Reading a WWE domain minibinder, mutation by mutation

The surface this binder covers is a mostly hydrophobic patch on one face of a WWE domain, a domain from Mucorineae. Exposed aromatic and aliphatic side chains sit on its strands, and the loops around them offer polar groups and free backbone. Many WWE domains are known for recognising poly(ADP-ribose). The binder is a 94-residue helical minibinder, and its first two helices, with the loop between them, do the work here. Every structure below is a model, and every effect on binding is a computed interface score, not a lab result.

Target sequence: MAIQWVYANGSIWTIFDKNTQQQIEALWSKHTSGWIQSSSFRGPVFVDTTQMVLIADGYSCAIARRTT
Starting binder sequence: QSAREALTEKQLENRIEFLEFVRSYRGPKRRFIRFLLRIAESMAEYDPRYRDLLRLIRRLAEREDLSKEEVRRRVTRKIERQIREVERELRRLQ

Here is the predicted structure of the unmutated complex.
Amino acid sequence: MAIQWVYANGSIWTIFDKNTQQQIEALWSKHTSGWIQSSSFRGPVFVDTTQMVLIADGYSCAIARRTT
Amino acid sequence: QSAREALTEKQLENRIEFLEFVRSYRGPKRRFIRFLLRIAESMAEYDPRYRDLLRLIRRLAEREDLSKEEVRRRVTRKIERQIREVERELRRLQ
Repeated sequence: MAIQWVYANGSIWTIFDKNTQQQIEALWSKHTSGWIQSSSFRGPVFVDTTQMVLIADGYSCAIARRTT
Repeated sequence: QSAREALTEKQLENRIEFLEFVRSYRGPKRRFIRFLLRIAESMAEYDPRYRDLLRLIRRLAEREDLSKEEVRRRVTRKIERQIREVERELRRLQ
């Protein structure tokens, strides 16, 4: 079983790059929220693992963890 | 000691990222405050110094008379003070 992290990108779910997924998984597995670095976003990215949302660059979007 | 040092480094990194968010945010005041509250509330569960930040942000949220830039300035100063506190602690652990 593999783990995949996705975010809401308009009407579709988009898969995060591997480095970003690793950072989100580390936060999620520790049941914490925090800042991550992602080349997919400009500026700082805050991941709230309780609400399953990402805050970046003046907006927010839903995130989800999928087993594949 | 290395576990405490690693935790303190993470606390420092988190504040530096928060400061960058605060400095770079370009949306309206209401959304700014909402994001500040959400971030501080989330982090206060793990980091006690965020409780002080959360208290400040809650007071600023009640101040309709303050501009977004005045809110940004006051939050920035508080984060910078906390960074200096965490940096001093990190030096003591090294």

On the target, the hydrophobic centre is Trp35, Phe46, Val53 and Ile55, with Pro44 at one edge. His31, Thr32 and Ser33 form a polar edge, Gln37 and Asp48 offer polar side chains, and Asp57, Gly58 and Tyr59 lie in another loop. On the starting binder, helix 1 brings Asn14, Glu17, Phe18, Glu20 and Phe21, mainly against Trp35 and Pro44. Helix 2 brings Phe35, Arg38, Ile39, Ser42, Met43 and Tyr46, which run across Ile55 and Phe46 towards His31.

Trial 1 starts from that design and makes E17N + S24R + R38H. Binder Glu17 lies against target Trp35 and hydrogen-bonds to Gln37, Ser24 only grazes Pro44, and Arg38 rests on Ile55. The triple mutant is predicted to bind much worse, so the starting design remains the running best. The model doesn't place the new side chains reliably, so there are no new contacts to read, and nothing says which mutation is responsible.

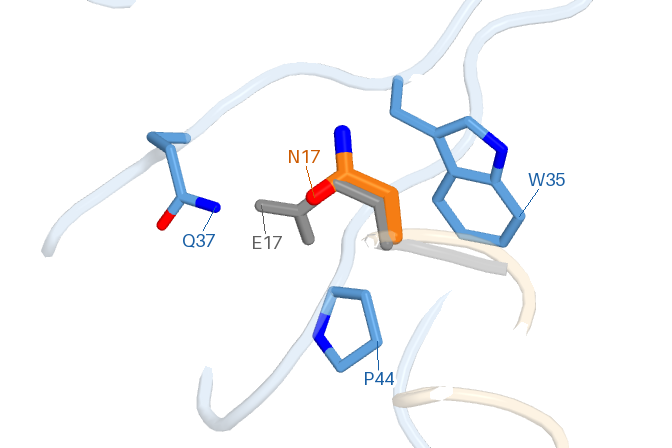
Close-up of E17N on the binder, laid onto the earlier design's pose, with target Trp35, Gln37 and Pro44; the old side chain is gray, the new one orange and the target blue. Only one of the repeated predictions is pictured each time, with dashes for its possible hydrogen bonds; the text counts only contacts that most of the models share.

Trial 2 makes N14D + F21W + S42A. Asn14 touches Trp35 and hydrogen-bonds to it through its own backbone, Phe21 covers Trp35, Pro44 and Ile55, and Ser42 hydrogen-bonds to Ser33 while resting on Phe46. Together, the mutations are predicted to strengthen binding greatly, and this becomes the running best. Trp21 keeps all three of Phe21's contacts and adds a side-chain hydrogen bond to the backbone of Ala56. Asp14 has only a light touch on Trp35, and Ala42 keeps Phe46 but loses Ser33. A likely contributor is tryptophan's pairing of a large aromatic surface with a polar N-H, though the trial can't separate the three.

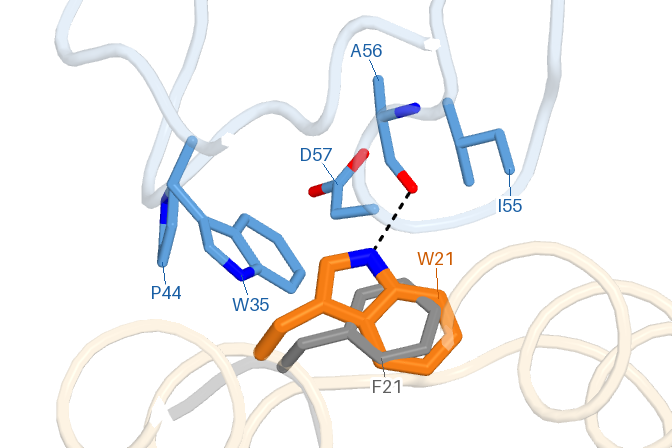
Close-up of F21W on the binder, with target Trp35, Pro44, Ile55, Ala56 and Asp57.

Trial 3 makes F18W + I39V. Phe18 sits on Trp35, while Ile39 touches Trp35, Phe46 and, in the running best, Ile55. The pair is predicted to weaken binding severely and isn't kept. Trp18 still meets Trp35, but Val39 no longer reaches Ile55, and the whole pose shifts: Trp21 loses Ile55 and its hydrogen bond to Ala56, and Glu20 loses Pro44. New contacts from Lys10 to Thr32 and Ser33, and from Tyr25 to Asp57, don't make up for this. Perhaps the bulkier Trp18 pushes the helix out of place, but the shorter Val39 changed at the same time.

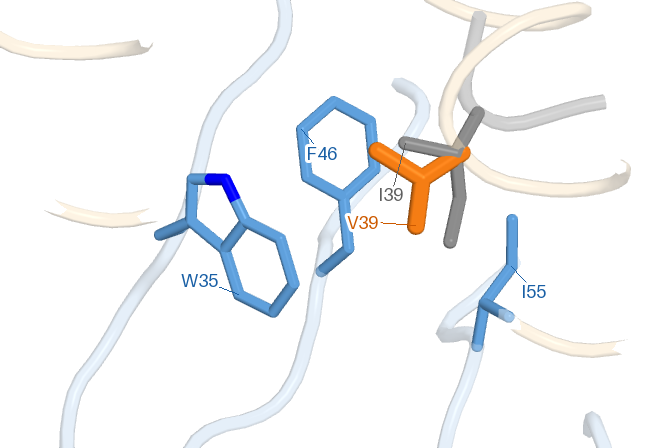
Close-up of I39V on the binder, with target Trp35, Phe46 and Ile55.

Trial 4 returns to the running best and makes D14N + Y46F. Asp14 lightly touches Trp35; Tyr46 lies on Thr32, and its side chain hydrogen-bonds to the backbone of His31. The double mutant is predicted to be strongly deleterious, so it is dropped. Asn14 touches Trp35 as lightly as before, and Phe46 gives up the hydrogen bond but packs against both His31 and Thr32. These small changes don't explain so large a loss.

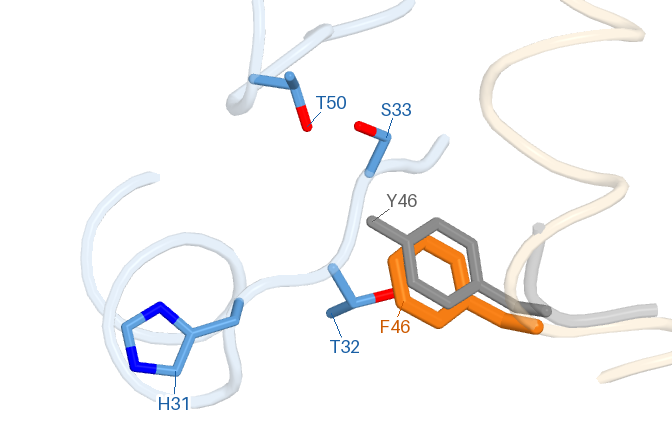
Close-up of Y46F on the binder, with target His31, Thr32, Ser33 and Thr50.

Trial 5 makes Y46F alone, removing the same hydroxyl and its hydrogen bond to the backbone of His31. By itself it is predicted to be neutral, and the running best stands. The binder's Phe46 still packs on Thr32, so the hydrogen bond probably adds little here. That shifts suspicion for trial 4 onto D14N, or onto the two mutations in combination.

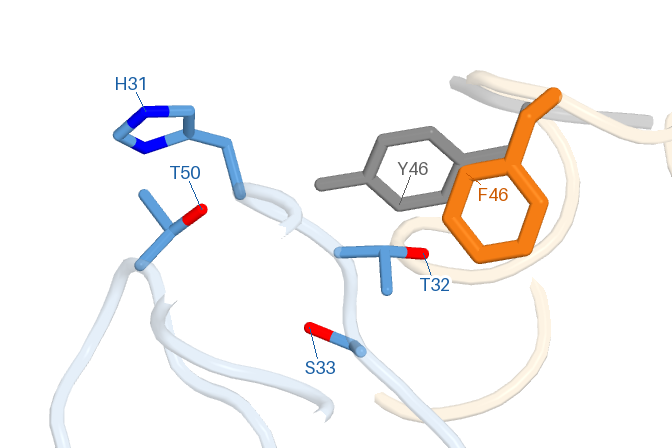
Close-up of the single mutation Y46F on the binder, with target His31, Thr32, Ser33 and Thr50.

Trial 6 makes F35L + M43E. Phe35 fills space against Ile55, Tyr59 and Ser60, and Met43 lies on the target's Phe46. The prediction is no real change, and the running best stays put. Leu35 holds Ile55 and picks up Gly58 but leaves Tyr59 and Ser60; Glu43 stays on Phe46 and hydrogen-bonds to Trp35. Leucine is still hydrophobic, which may be enough at position 35, although an opposite effect at position 43 could be hiding a cost.

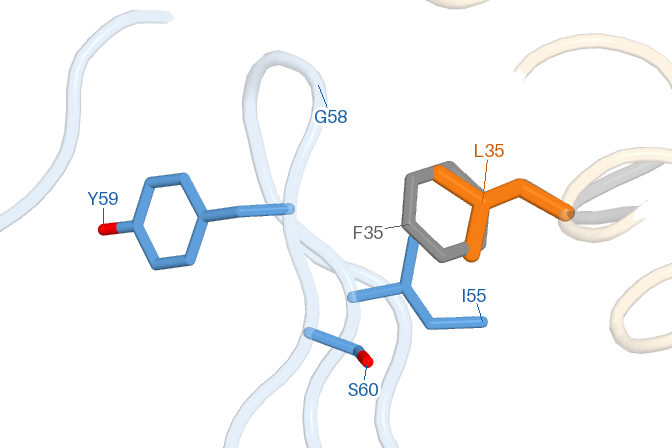
Close-up of F35L on the binder, with target Ile55, Gly58, Tyr59 and Ser60.

Trial 7 makes F35Y + R38N + I39Y, three neighbours on helix 2. Phe35 covers Ile55, Tyr59 and Ser60, Arg38 rests on Ile55, and Ile39 touches Trp35, Phe46 and Ile55. The triple mutant is predicted to bind far worse and goes no further. The model gives no trustworthy placement for the new residues. Two tyrosines bring extra bulk and hydroxyls to a hydrophobic area, which may be part of the problem, but the three effects can't be told apart.

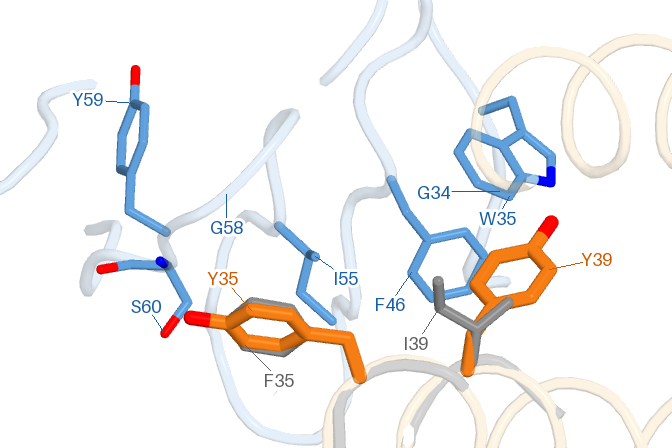
Close-up of F35Y and I39Y on the binder, laid onto the earlier design's pose, with target Gly34, Trp35, Phe46, Ile55, Gly58, Tyr59 and Ser60.

Trial 8 makes W21S + A42F + Y46N. Trp21 covers Trp35, Pro44 and Ile55 and hydrogen-bonds to the backbone of Ala56; Ala42 sits on the target's Phe46; Tyr46 touches Thr32 and bonds to the backbone of His31. Binding is predicted to weaken drastically, leaving the running best unchanged. None of the replacements settles into a dependable position. Serine can't replace tryptophan's hydrophobic surface, a plausible part of the loss, but A42F and Y46N may share the blame.

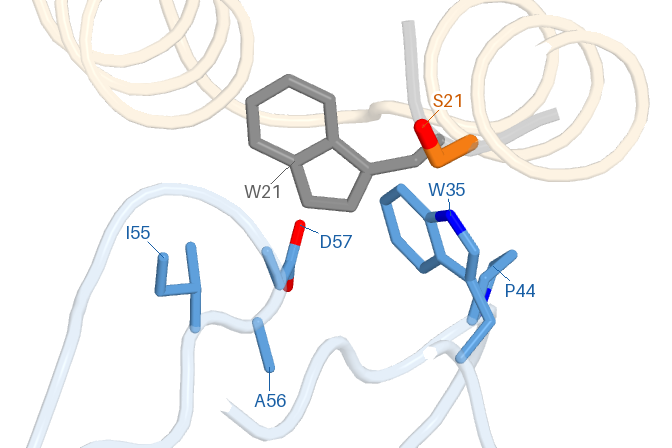
Close-up of W21S on the binder, with target Trp35, Pro44, Ile55, Ala56 and Asp57.

Trial 9 is a single mutation, I39K. Ile39 sits among Trp35, Phe46 and Ile55, all hydrophobic. The lysine is predicted to be highly deleterious, and the running best is retained. The new side chain has no reliable placement. Here the effect belongs to one residue, and the likely reason is simple: a positive charge is poorly suited to a greasy pocket.

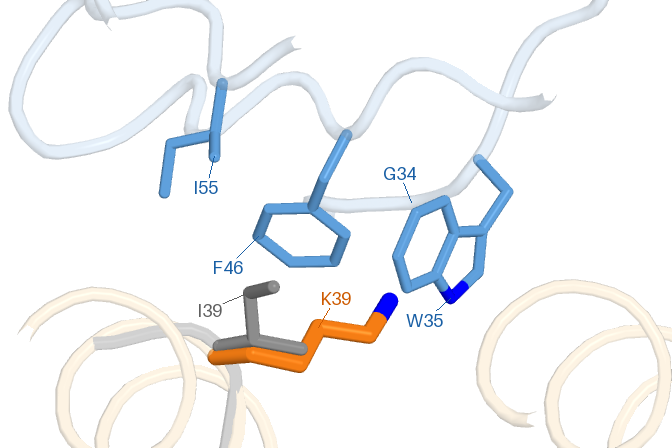
Close-up of I39K on the binder, laid onto the earlier design's pose, with target Gly34, Trp35, Phe46 and Ile55.

Trial 10 makes R26K + Y46F. Arg26, in the loop between the helices, only brushes Asp57, while Tyr46 makes its usual contacts with Thr32 and the backbone of His31. The pair is predicted to be neutral, so nothing is carried forward. Lys26 has no lasting contact with the target, and Phe46 keeps Thr32 without the hydrogen bond. Lysine preserves the positive charge, and the original contact was slight, so little was at stake.

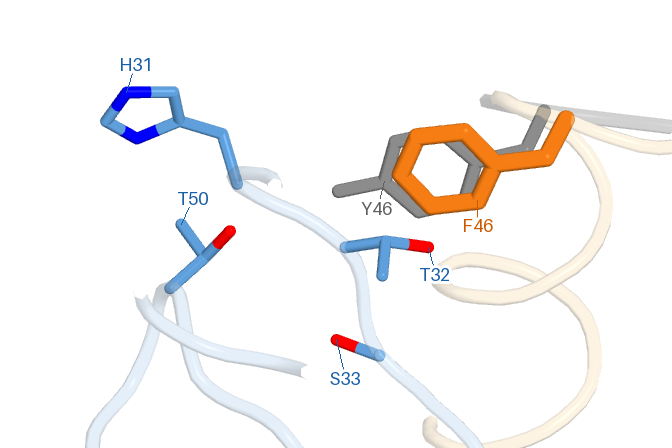
Close-up of Y46F, from the pair with R26K, with target His31, Thr32, Ser33 and Thr50.

Trial 11 makes E17V + R38L. Glu17 touches Trp35 and hydrogen-bonds to Gln37; Arg38 lies on Ile55. This pair is predicted to bind much worse, and the running best is kept. Val17 reaches Trp35 and Pro44 but can't hydrogen-bond to Gln37 through its side chain, while Leu38 still rests on Ile55. The lost polar contact at position 17 is one possible reason, though R38L isn't cleared.

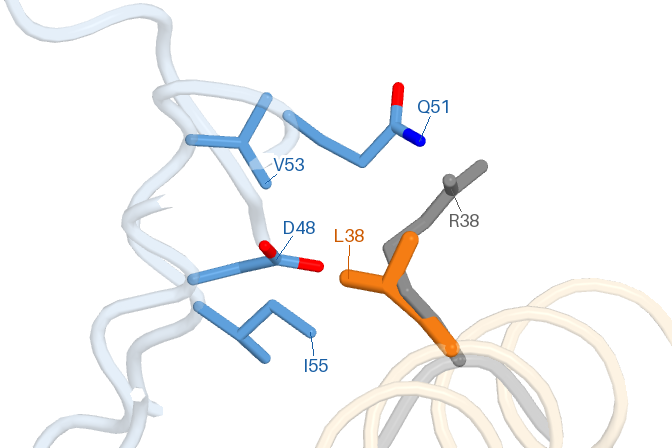
Close-up of R38L on the binder, with target Asp48, Gln51, Val53 and Ile55.

Trial 12 makes R38H alone. Arg38 contributes only its packing on Ile55. This time the design is predicted to bind better, a plain gain, and it becomes the running best. His38 stays on Ile55, adds Val53 and hydrogen-bonds to Asp48, while Tyr46 also comes to rest on Ser33. Histidine probably suits the spot because its ring can lie on hydrophobic neighbours and still make a polar contact with an acidic one.

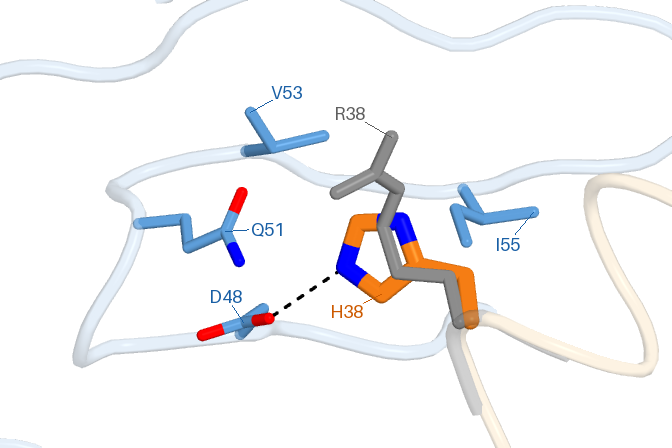
Close-up of R38H on the binder, with target Asp48, Gln51, Val53 and Ile55.

Trial 13 makes S24R on the new running best, where Ser24 has no steady contact with the target. The mutation is predicted to be neutral and isn't adopted. Arg24 grazes Arg42, Gly43, Pro44 and Asp57, and Glu17 now packs on Gln37. Any attraction to Asp57 may be offset by repulsion from Arg42, since the arginines carry like charges.

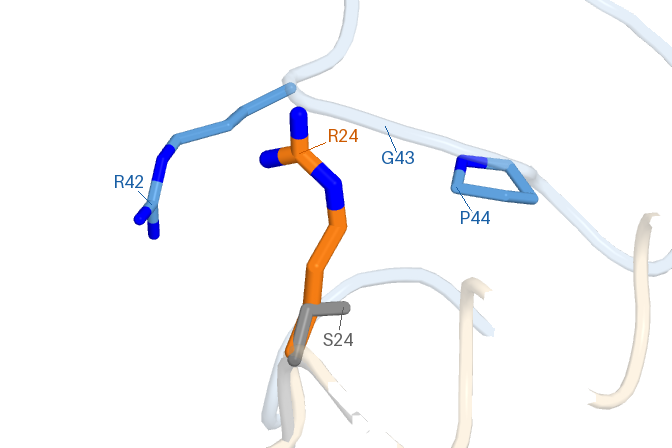
Close-up of S24R on the binder, with target Arg42, Gly43 and Pro44.

Trial 14 makes F18H + I39V. Phe18 sits on Trp35, and Ile39 touches Trp35 and Phe46. The result is predicted to be about even, and the running best holds. His18 and Val39 keep those contacts; Glu17 gains Gln37 and Met43 gains Ser33, while Trp21 loses Pro44 and Tyr46 loses Ser33. Both new side chains can still cover Trp35, which may be why little changes. Since I39V is tolerated here, F18W looks the likelier culprit in trial 3, though the background now differs.

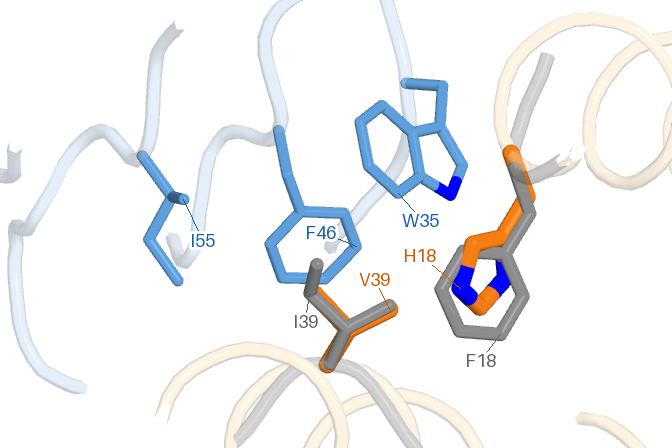
Close-up of I39V and F18H on the binder, with target Trp35, Phe46 and Ile55.

Trial 15 makes E17N + Y25F. Glu17 contacts Trp35 and hydrogen-bonds to Gln37, and Tyr25, in the loop, packs on Gly58. Together they are predicted to be beneficial, clearly though not hugely, and the pair becomes the running best. Asn17 keeps both of Glu17's contacts and adds Pro44; Phe25 touches Asp57 as well as Gly58, and Arg26 forms a backbone-to-backbone hydrogen bond with Asp57. Trp21 lets go of Pro44 and Tyr46 of Ser33. Asparagine may work because it stays polar without a charge, but Y25F could deserve as much credit.

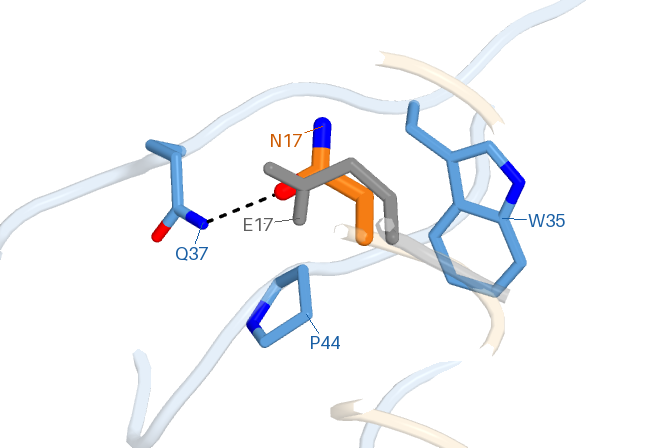
Close-up of E17N on the binder, from the pair with Y25F, with target Trp35, Gln37 and Pro44.

Trial 16 makes F18I, again at the residue resting on Trp35. It is predicted to be neutral, so Phe18 stays. Ile18 still packs on Trp35; Trp21 gains Ala56 and Tyr50 hydrogen-bonds to Trp35, while Tyr46 loses its bond to the backbone of His31. Another hydrophobic side chain seems to serve about as well at this position.

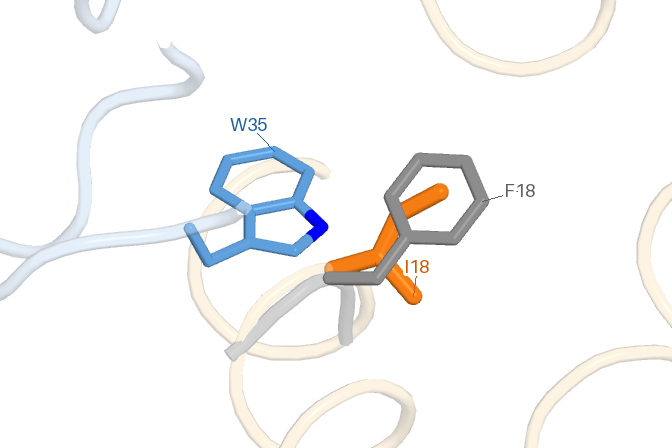
Close-up of F18I on the binder, with target Trp35.

The overall best is therefore the design from trial 15, which carries N14D, E17N, F21W, Y25F, R38H and S42A and is predicted to bind far better than the start.

Final binder sequence: QSAREALTEKQLEDRINFLEWVRSFRGPKRRFIRFLLHIAEAMAEYDPRYRDLLRLIRRLAEREDLSKEEVRRRVTRKIERQIREVERELRRLQ

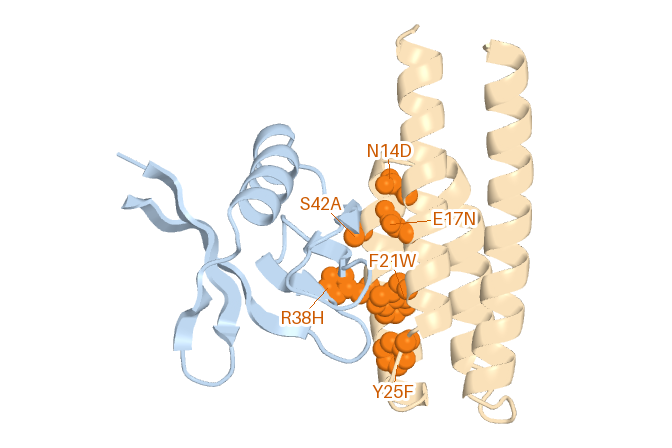
The whole final complex, with the target pale blue, the binder pale orange and the side chains that differ from the start shown as orange spheres.

What does this target want from a binder? The predictions favor a hydrophobic core with polar contacts around it. At position 39, keep an aliphatic residue against Trp35 and Phe46: isoleucine is in the best design, valine is tolerated beside F18H, and lysine alone is very costly. At 21, a large aromatic is favored, with tryptophan covering Trp35 and Ile55 and bonding to Ala56; serine appears only in a failing trio. Position 18 needs to cover Trp35, and phenylalanine, isoleucine or, beside I39V, histidine will do. Position 35 accepts phenylalanine or, beside M43E, leucine.

Around that core, histidine at 38 is the clearest single gain, reaching Asp48 while resting on Ile55. Position 17 suits a polar residue that can bond to Gln37; valine there came with a large loss, but only alongside R38L. Aspartate at 14 looks better than asparagine, for reasons the contacts don't show. Small alanine at 42 sits well on Phe46, while phenylalanine there is untested on its own. Position 46 takes tyrosine or phenylalanine equally well, and positions 24 and 26 matter little. Above all, avoid putting charge into the hydrophobic centre, and be wary of extra bulk there, where the evidence is suggestive but always comes from combined mutations.